Scientist: An aspartate on a loop of the Immunity protein 35 domain-containing protein from Hymenobacter sits cradled in a nanobody's CDR2.

The target is: MIYLLTVEEAIRLAREWVRHHSSSLTGELMLIEEETVTRPYSWFFYYNSKQFLATQDFDYALAGNAPILVDKRGHVHVTGTAHASEHYVAEFDAQYQRGDLLS

The starting nanobody is: QVQLVESGGGLVQAGGSLRLSCAASERISSTYTMGWFRQAPGKEREFVAAISSGGRIIDYADSVKGRFTISRDNNKNTISLQMNSLKPEDTAVYYCAAIEVGPRGRLGNTVAHWGQGTQVTVSS

Structure prediction before any mutation:
């Protein structure tokens, strides 16, 4: 029997990831939790700087903020910005269904 | 409309430095974040660095953090990428980009304009 994460556990992992990646250059980072995409085998989390989310001032906006994927076994993956996020969601789902994802 | 033209690419030995520049054909909107992406043969184009319109937010890919520095001169409509301590893995075509942040800032970003690319080759 394989333990699978709850959504609450996945959110904690994603919050820790964004907290760790906050810096003086990016400012404080914050999840946009209401935009989380839930998939059968993973969650996708979106984030930006806290100041941008509060003000909509583009001088606070991040551009390299690829969504974070947390899989149901607790692995955190950074996706990409070269495609729309739907591309990465579909790619991960296909990999999981084939059994290609490790540990 | 806006055209972005990169310069400064070339061949350099590992441990060396290059400075890339990107000139815009006209004044770039203050709503664009400007950045650099790169693409190695057979790989997806990947984010390298970005700088917000007023320079308040700077973001680097982990693989280049501490080695690359992005800067912006809005009066000259240019952005630059100083690349130090270059590695063979940095070999790629580098693209300048004008990035439109989504209207709510949470749905991802769209590159509104790409440059033509400049080749950087780092020999071992």
């Amino acid at each position: 029997m394989i333990y699978l994460l709850t959504v609450e556990e996945a959110i904690r992992l994603a919050r820790e990831w964004v907290r760790h990646h906050s810096s003086s250059l990016t400012g404080e980072l914050m999840l946009i939790e209401e935009e989380t995409v839930t998939r059968p085998y993973s969650w996708f989390f979106y984030y930006n700087s806290k100041q941008f989310l509060a003000t909509q001032d583009f001088d606070y906006a991040l551009a390299g903020n690829a969504p974070i994927l947390v899989d149901k076994r607790g692995h955190v993956h950074v996706t990409g910005t070269a495609h729309a996020s739907e591309h990465y969601v579909a790619e991960f789902d296909a990999q999981y269904q084939r059994g290609d994802l490790l540990s | 409309q806006v055209q972005l033209v990169e310069s400064g690419g070339g061949l350099v030995q590992a441990g060396g430095s290059l400075r890339l520049s990107c000139a815009a054909s006209e004044r770039i909107s203050s709503t664009y974040t400007m950045g650099w992406f790169r693409q190695a043969p057979g790989k997806e184009r990947e984010f390298v660095a970005a700088i917000s319109s007023g320079g308040r937010i700077i973001d680097y890919a982990d693989s280049v953090k501490g080695r690359f520095t992005i800067s912006r001169d809005n009066n000259k409509n240019t952005i630059s990428l100083q690349m130090n301590s270059l590695k063979p893995e940095d070999t790629a075509v580098y693209y300048c980009a004008a990035i439109e942040v989504g209207p709510r800032g949470r749905l991802g970003n769209t590159v509104a304009h790409w440059g033509q690319g400049t080749q950087v080759t780092v020999s071992s």

Colleague: That is target Asp59, numbering each chain sequentially rather than by an antibody scheme. It hydrogen-bonds to binder Ser52 and the backbone of binder residues 54 to 56. All structures and outcomes here are computed, and no experiment supports them.

Scientist: Call the best design so far the template. Will the swap T33W let the binder engage more strongly?

Colleague: No, far less strongly, by prediction. In CDR1, Thr33 rests against target Ala63, and with tryptophan no reliable pose emerges. The indole probably needs more room than there is.

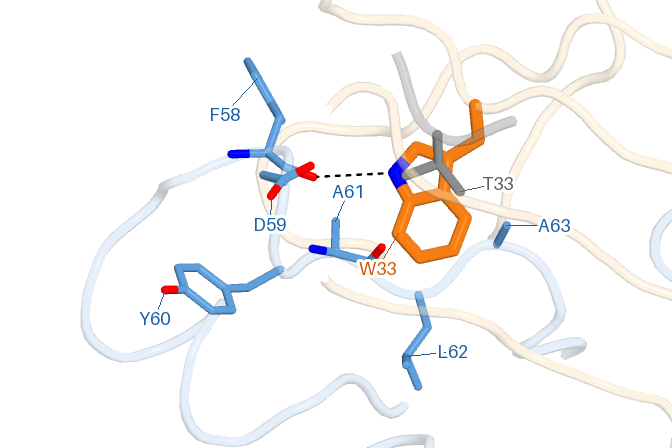
T33W near target Phe58, Leu62 and Ala63, with the old side chain gray, the new one orange and target residues blue. Each close-up shows one of several predicted models, with close polar atoms joined by dashes; the text counts only contacts that most of the models share.

Scientist: Is T33M+G54N an upgrade?

Colleague: It's a predicted downgrade, with no dependable pose. Binder Thr33 touches target Ala63, and the backbone of binder Gly54 bonds to target Asp59. Either larger side chain could crowd its site.

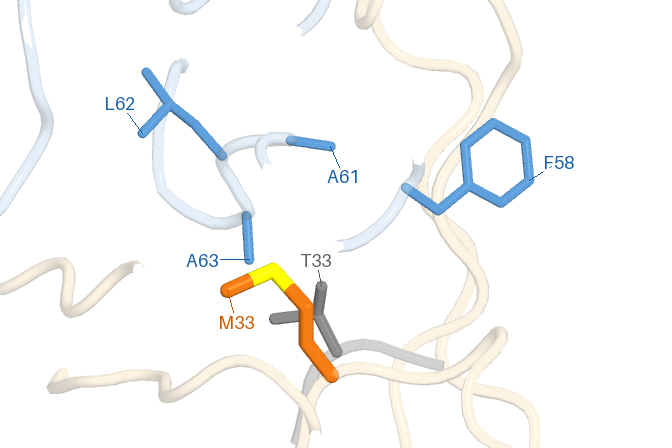
T33M beside target Phe58, Ala61, Leu62 and Ala63.

Scientist: How does S52I+G105L+R106Y+N109A compare with the template?

Colleague: It probably underperforms by a wide margin, and its placement is uncertain. The binder loses Ser52's hydroxyl at target Asp59, Arg106's charge at target Glu35 and Asn109's amide at target Asn65. Gly105, whose backbone bonds to target Asn48, changes too. Losing so many polar partners may explain it.

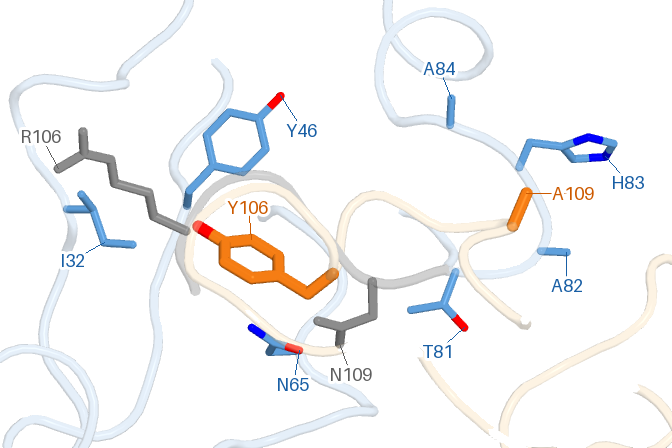
R106Y+N109A laid onto the template's pose, near target Tyr46, Asn65 and Thr81.

Scientist: Is binding impaired by A50F+G55D+I58Y+L107I?

Colleague: Yes, impaired in the prediction, with no clear pose. In the template, Ala50 grazes target Ala63, Gly55 bonds to target Asp59, Ile58 lies against target Leu25, and Leu107 has no lasting partner. Added aromatic bulk could be responsible, as could a new carboxylate beside the target's.

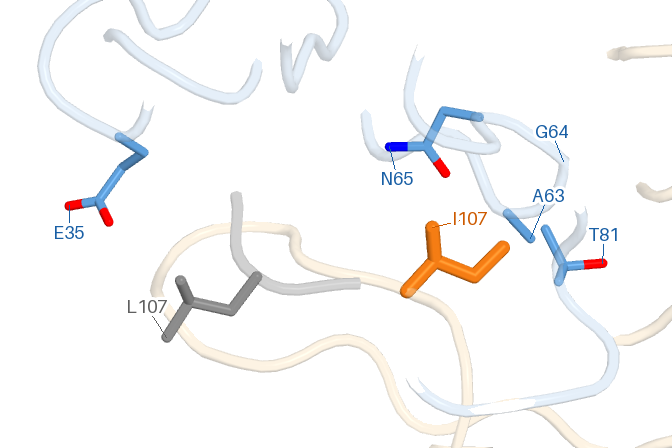
L107I overlaid on the template's pose, with target Glu35, Asn65 and Thr81.

Scientist: Will I57L give a stronger grip?

Colleague: Yes, a stronger one is predicted, and this mutant becomes the template. Leu57 keeps isoleucine's contacts with target Thr26, Tyr60 and Leu62 and adds Ala61, so branching one carbon farther out seems to fit better. Elsewhere, binder Glu44 meets target Ala82 and escapes the like charge of target Glu91. Binder Asp62 bonds to target His21, while binder Val101 loses target Phe52.

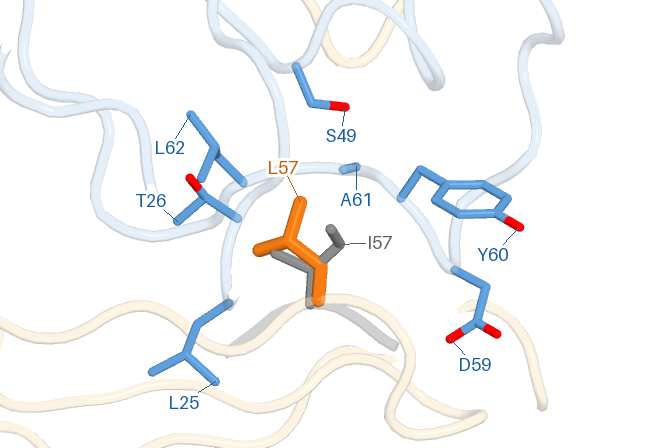
I57L among target Thr26, Tyr60, Ala61 and Leu62.

Scientist: Is L107V a step up?

Colleague: It's a sideways move in the prediction, so the template stays. In CDR3, Leu107 has no consistent contact, whereas valine touches target Tyr46. That contact brings no evident benefit.

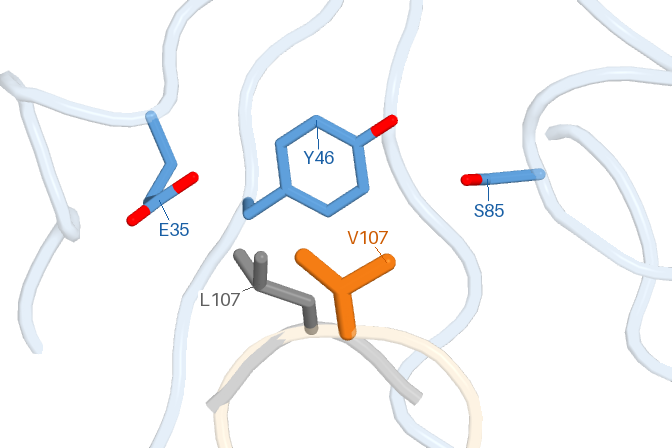
L107V with target Glu35, Tyr46 and Ser85.

Scientist: Evaluate G55R+L57F+I99R+L107S.

Colleague: It probably falls far below the template, and no pose is trustworthy. Binder Gly55 bonds to target Asp59, while binder Leu107 has no regular partner. Phenylalanine may overfill Leu57's niche, and arginine puts a charge where binder Ile99 meets the nonpolar target Ala63, but neither effect is isolated.

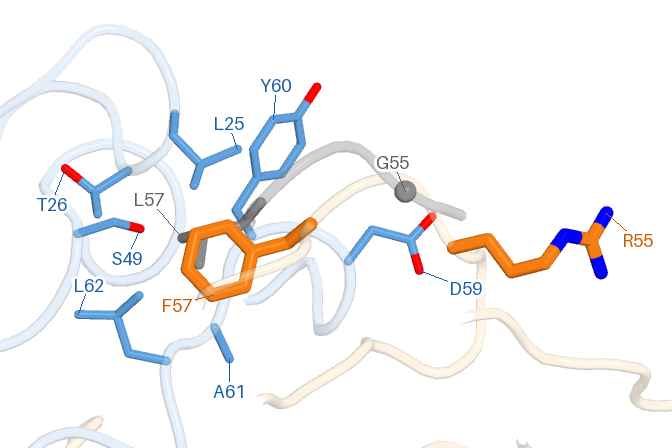
L57F+G55R near target Thr26, Asp59, Tyr60 and Leu62.

Scientist: Does S52F+G54M+G55I+G105R impair binding?

Colleague: Yes, severely, by prediction, leaving no settled pose. Binder Gly105 only brushes target Asn48 and Phe52, but the other three positions hold target Asp59. Large greasy side chains plausibly disrupt that polar cradle.

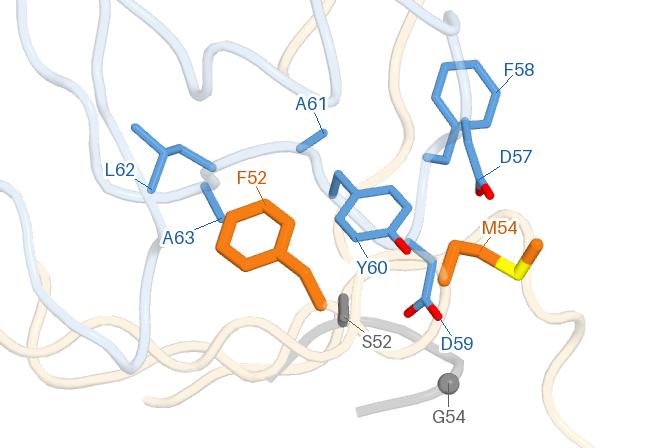
S52F+G54M placed on the template's pose, around target Phe58, Asp59 and Tyr60.

Scientist: Will S53A+L57W make the binder engage more strongly?

Colleague: No, it is expected to engage much less strongly, and it can't be placed reliably. Binder Ser53 only skims target Asp59, while Leu57 nestles among target Thr26, Tyr60, Ala61 and Leu62. That makes tryptophan's bulk the likelier cause.

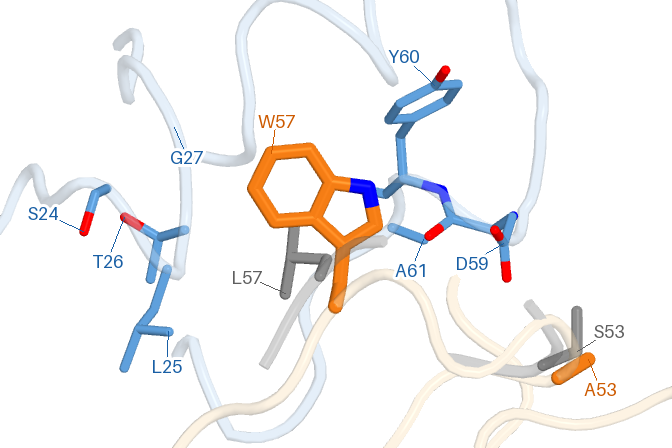
L57W+S53A beside target Thr26, Asp59 and Tyr60.

Scientist: Is L57F+D59S+V101L+N109G an upgrade?

Colleague: No, a large predicted downgrade, without a convincing pose. Besides putting a ring in Leu57's niche, it shortens the binder's own Asp59, which touches target Thr26 and Leu62. It also enlarges Val101 against target Ala61 and removes the Asn109 amide that bonds to target Leu62's backbone. Any of these could contribute.

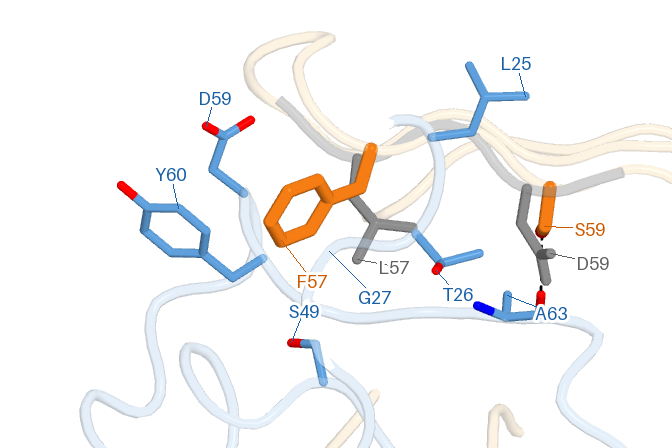
L57F+D59S near target Thr26, Tyr60 and Ala63.

Scientist: How does G54P measure up?

Colleague: It probably underperforms the template. Proline still touches target Asp59 but has no backbone NH, so glycine's hydrogen bond disappears. Binder Gly55 loses its bond to that aspartate too, and binder Thr33 and Leu57 lose target Ala63 and Ala61 respectively, suggesting the loop shifts.

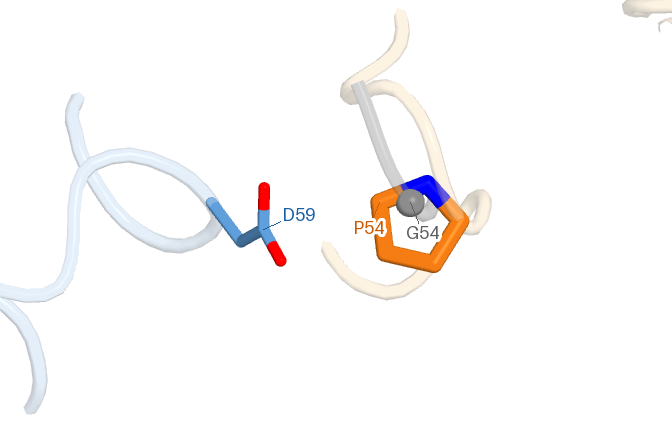
G54P next to target Asp59.

Scientist: Is binding impaired by R56S+I58L+G105K+L107S?

Colleague: Not at all; predicted binding is enhanced, and all four swaps enter the template. Ser56 trades arginine's salt bridge with target Asp59 for backbone and side-chain hydrogen bonds. Leu58 keeps the backbone pairing with target Leu25 and adds packing there. Lys105 grazes target Tyr46 instead of Asn48 and Phe52, and Ser107 comes lightly against target residues 84 to 86. Binder Arg106 gains a backbone bond to target Ser85, while binder Thr31 loses target Phe58. No single swap can take the credit.

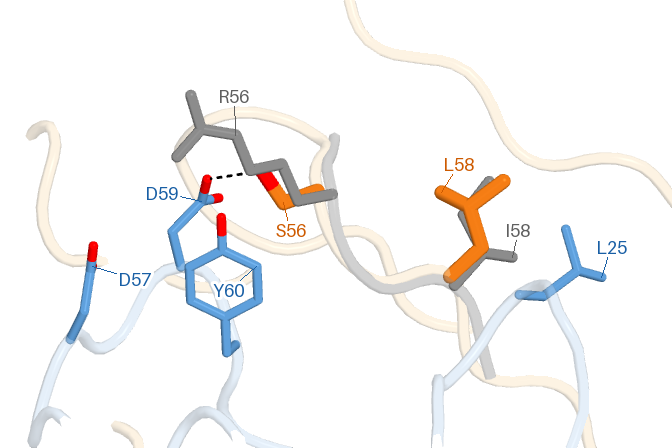
R56S+I58L with target Leu25, Asp59 and Tyr60.

Scientist: Will L58R+P103V+R104Y+N109E strengthen the hold?

Colleague: No, the modelled hold is far weaker and the pose unresolved. Binder Pro103 and Arg104 have no stable contacts, but Leu58 lies on target Leu25, and Asn109 bonds to target Asn65 and the backbone of Leu62 and Ala63. Charges may suit neither spot, and glutamate can't donate hydrogen bonds as asparagine does.

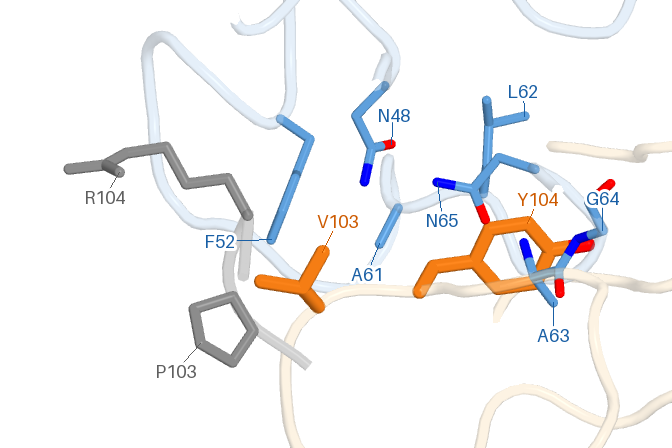
R104Y+P103V laid onto the template's pose, near target Asn48, Phe52 and Ala61.

Scientist: Is G55Q+D59E an upgrade?

Colleague: Yes, a predicted upgrade, and both swaps carry forward. Gln55 keeps the backbone bond to target Asp59. Binder Glu59 retains its predecessor's contact with target Leu62 and bonds to the backbone of Ala63 and Gly64, and now also presses against Gly64. Its extra reach may help, though the swaps aren't separated. Binder Ser56 and Arg106 lose backbone bonds to target Asp59 and Ser85 respectively, and binder Asn109 loses target Asn65.

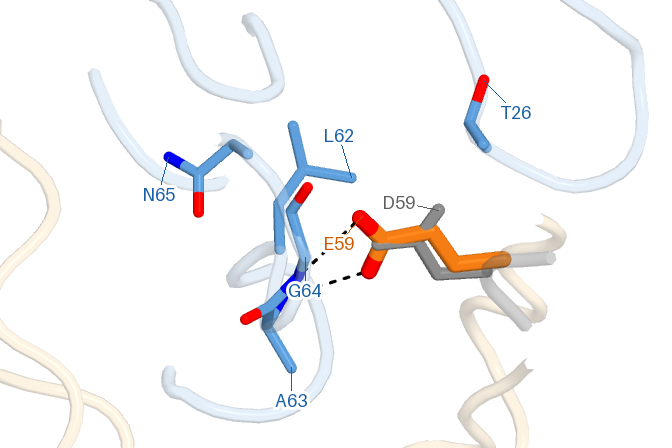
Binder D59E beside target Leu62, Ala63 and Gly64.

Scientist: Evaluate S53R+L58I against the template.

Colleague: It probably matches it, so the template stands. Arg53 turns serine's faint contact with target Asp59 into a backbone bond, and binder Ser56 regains one there as Gln55 loses its own. Ile58 meets target Leu25 just as leucine does.

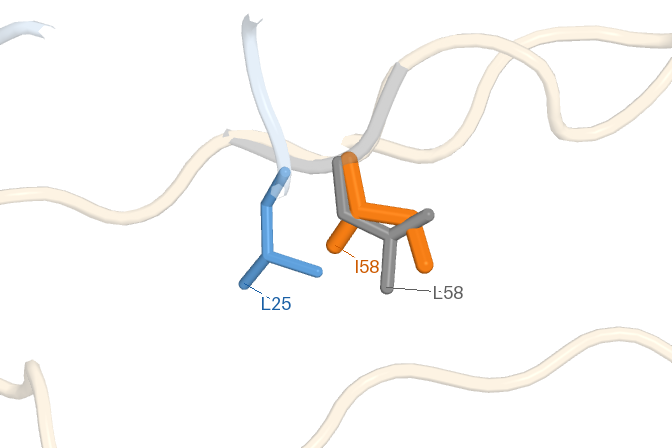
L58I against target Leu25.

Scientist: Does binding suffer with A50L+Q55N+L57M+E59I?

Colleague: Yes, greatly, by prediction, and no firm pose appears. Isoleucine can't reproduce binder Glu59's side-chain bonds to the target backbone. But Ala50 near target Ala63, Gln55 at target Asp59 and Leu57 against target Tyr60 change too, so the cause stays open.

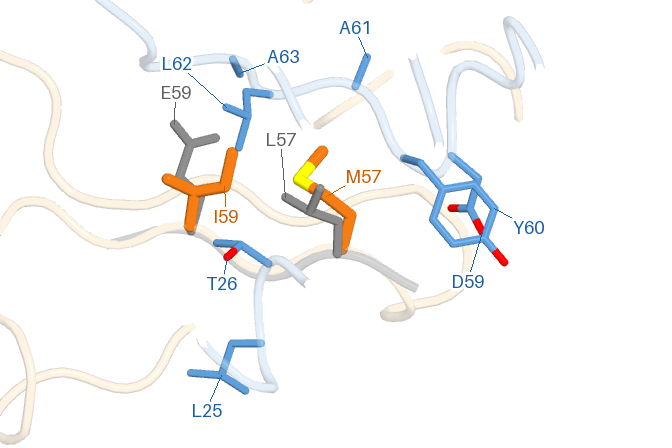
L57M+E59I overlaid on the template's pose, among target Thr26, Tyr60, Leu62 and Ala63.

Scientist: Will G54D+S56T+R104W+R106F let it engage more strongly?

Colleague: No, far less strongly in the prediction, with placement unclear. Binder Gly54 and Ser56 both bond to target Asp59, which a new aspartate might repel. Binder Arg104 has no steady partner, but Arg106 lies on target Tyr46 and forms a salt bridge with Glu35 that phenylalanine can't make.

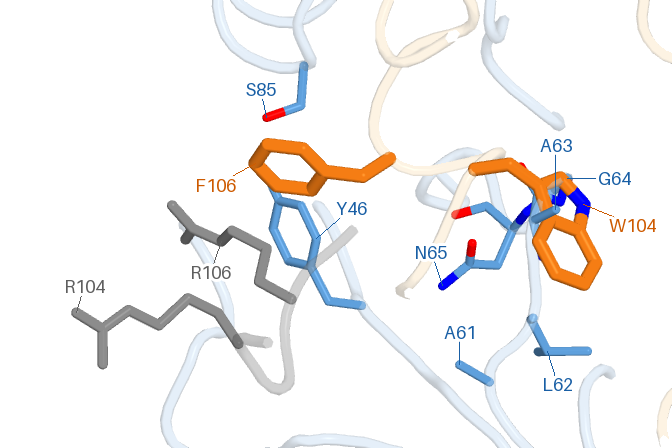
R104W+R106F placed on the template's pose, near target Tyr46, Asn65 and Ser85.

Scientist: Which design comes out best?

Colleague: The one carrying G55Q+R56S+I57L+I58L+D59E+G105K+L107S, predicted to be far better than the start, with a confidently modelled interface.

Its sequence is: QVQLVESGGGLVQAGGSLRLSCAASERISSTYTMGWFRQAPGKEREFVAAISSGQSLLEYADSVKGRFTISRDNNKNTISLQMNSLKPEDTAVYYCAAIEVGPRKRSGNTVAHWGQGTQVTVSS

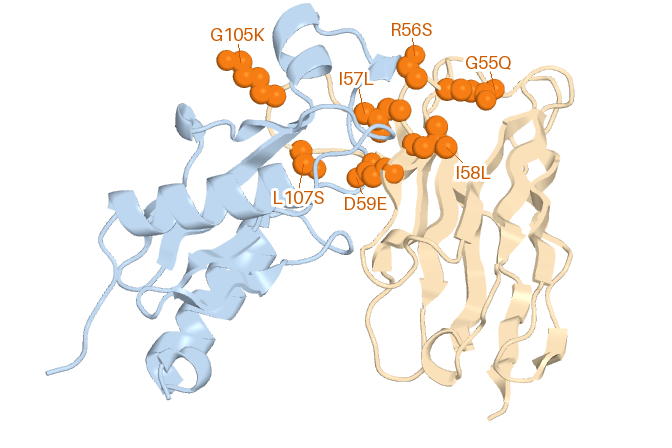
The final complex, with the target pale blue, the binder pale orange and side chains that differ from the start as orange spheres.

Scientist: So what does this target want?

Colleague: The predictions favor a CDR2 that surrounds target Asp59 with hydrogen bonds, from serines at 52 and 56 and the backbone at 54 and 55. They favor leucine at binder 57 against target Thr26, Tyr60 and Leu62, leucine or isoleucine at 58 along target Leu25, and glutamate at 59 reaching the target backbone, though that arrives together with Gln55.

In CDR3, the favored design keeps nonpolar Ile99 and Val101 at target Ala63, Arg106 paired with target Glu35, and Asn109 bonding to the target backbone. The clearest things to avoid in the binder are tryptophan at 33 and proline at 54. Aromatics at 57, acids at 54 or 55, and replacing Ser52, Arg106 or Asn109 also look unfavorable, although that evidence comes only from combined swaps.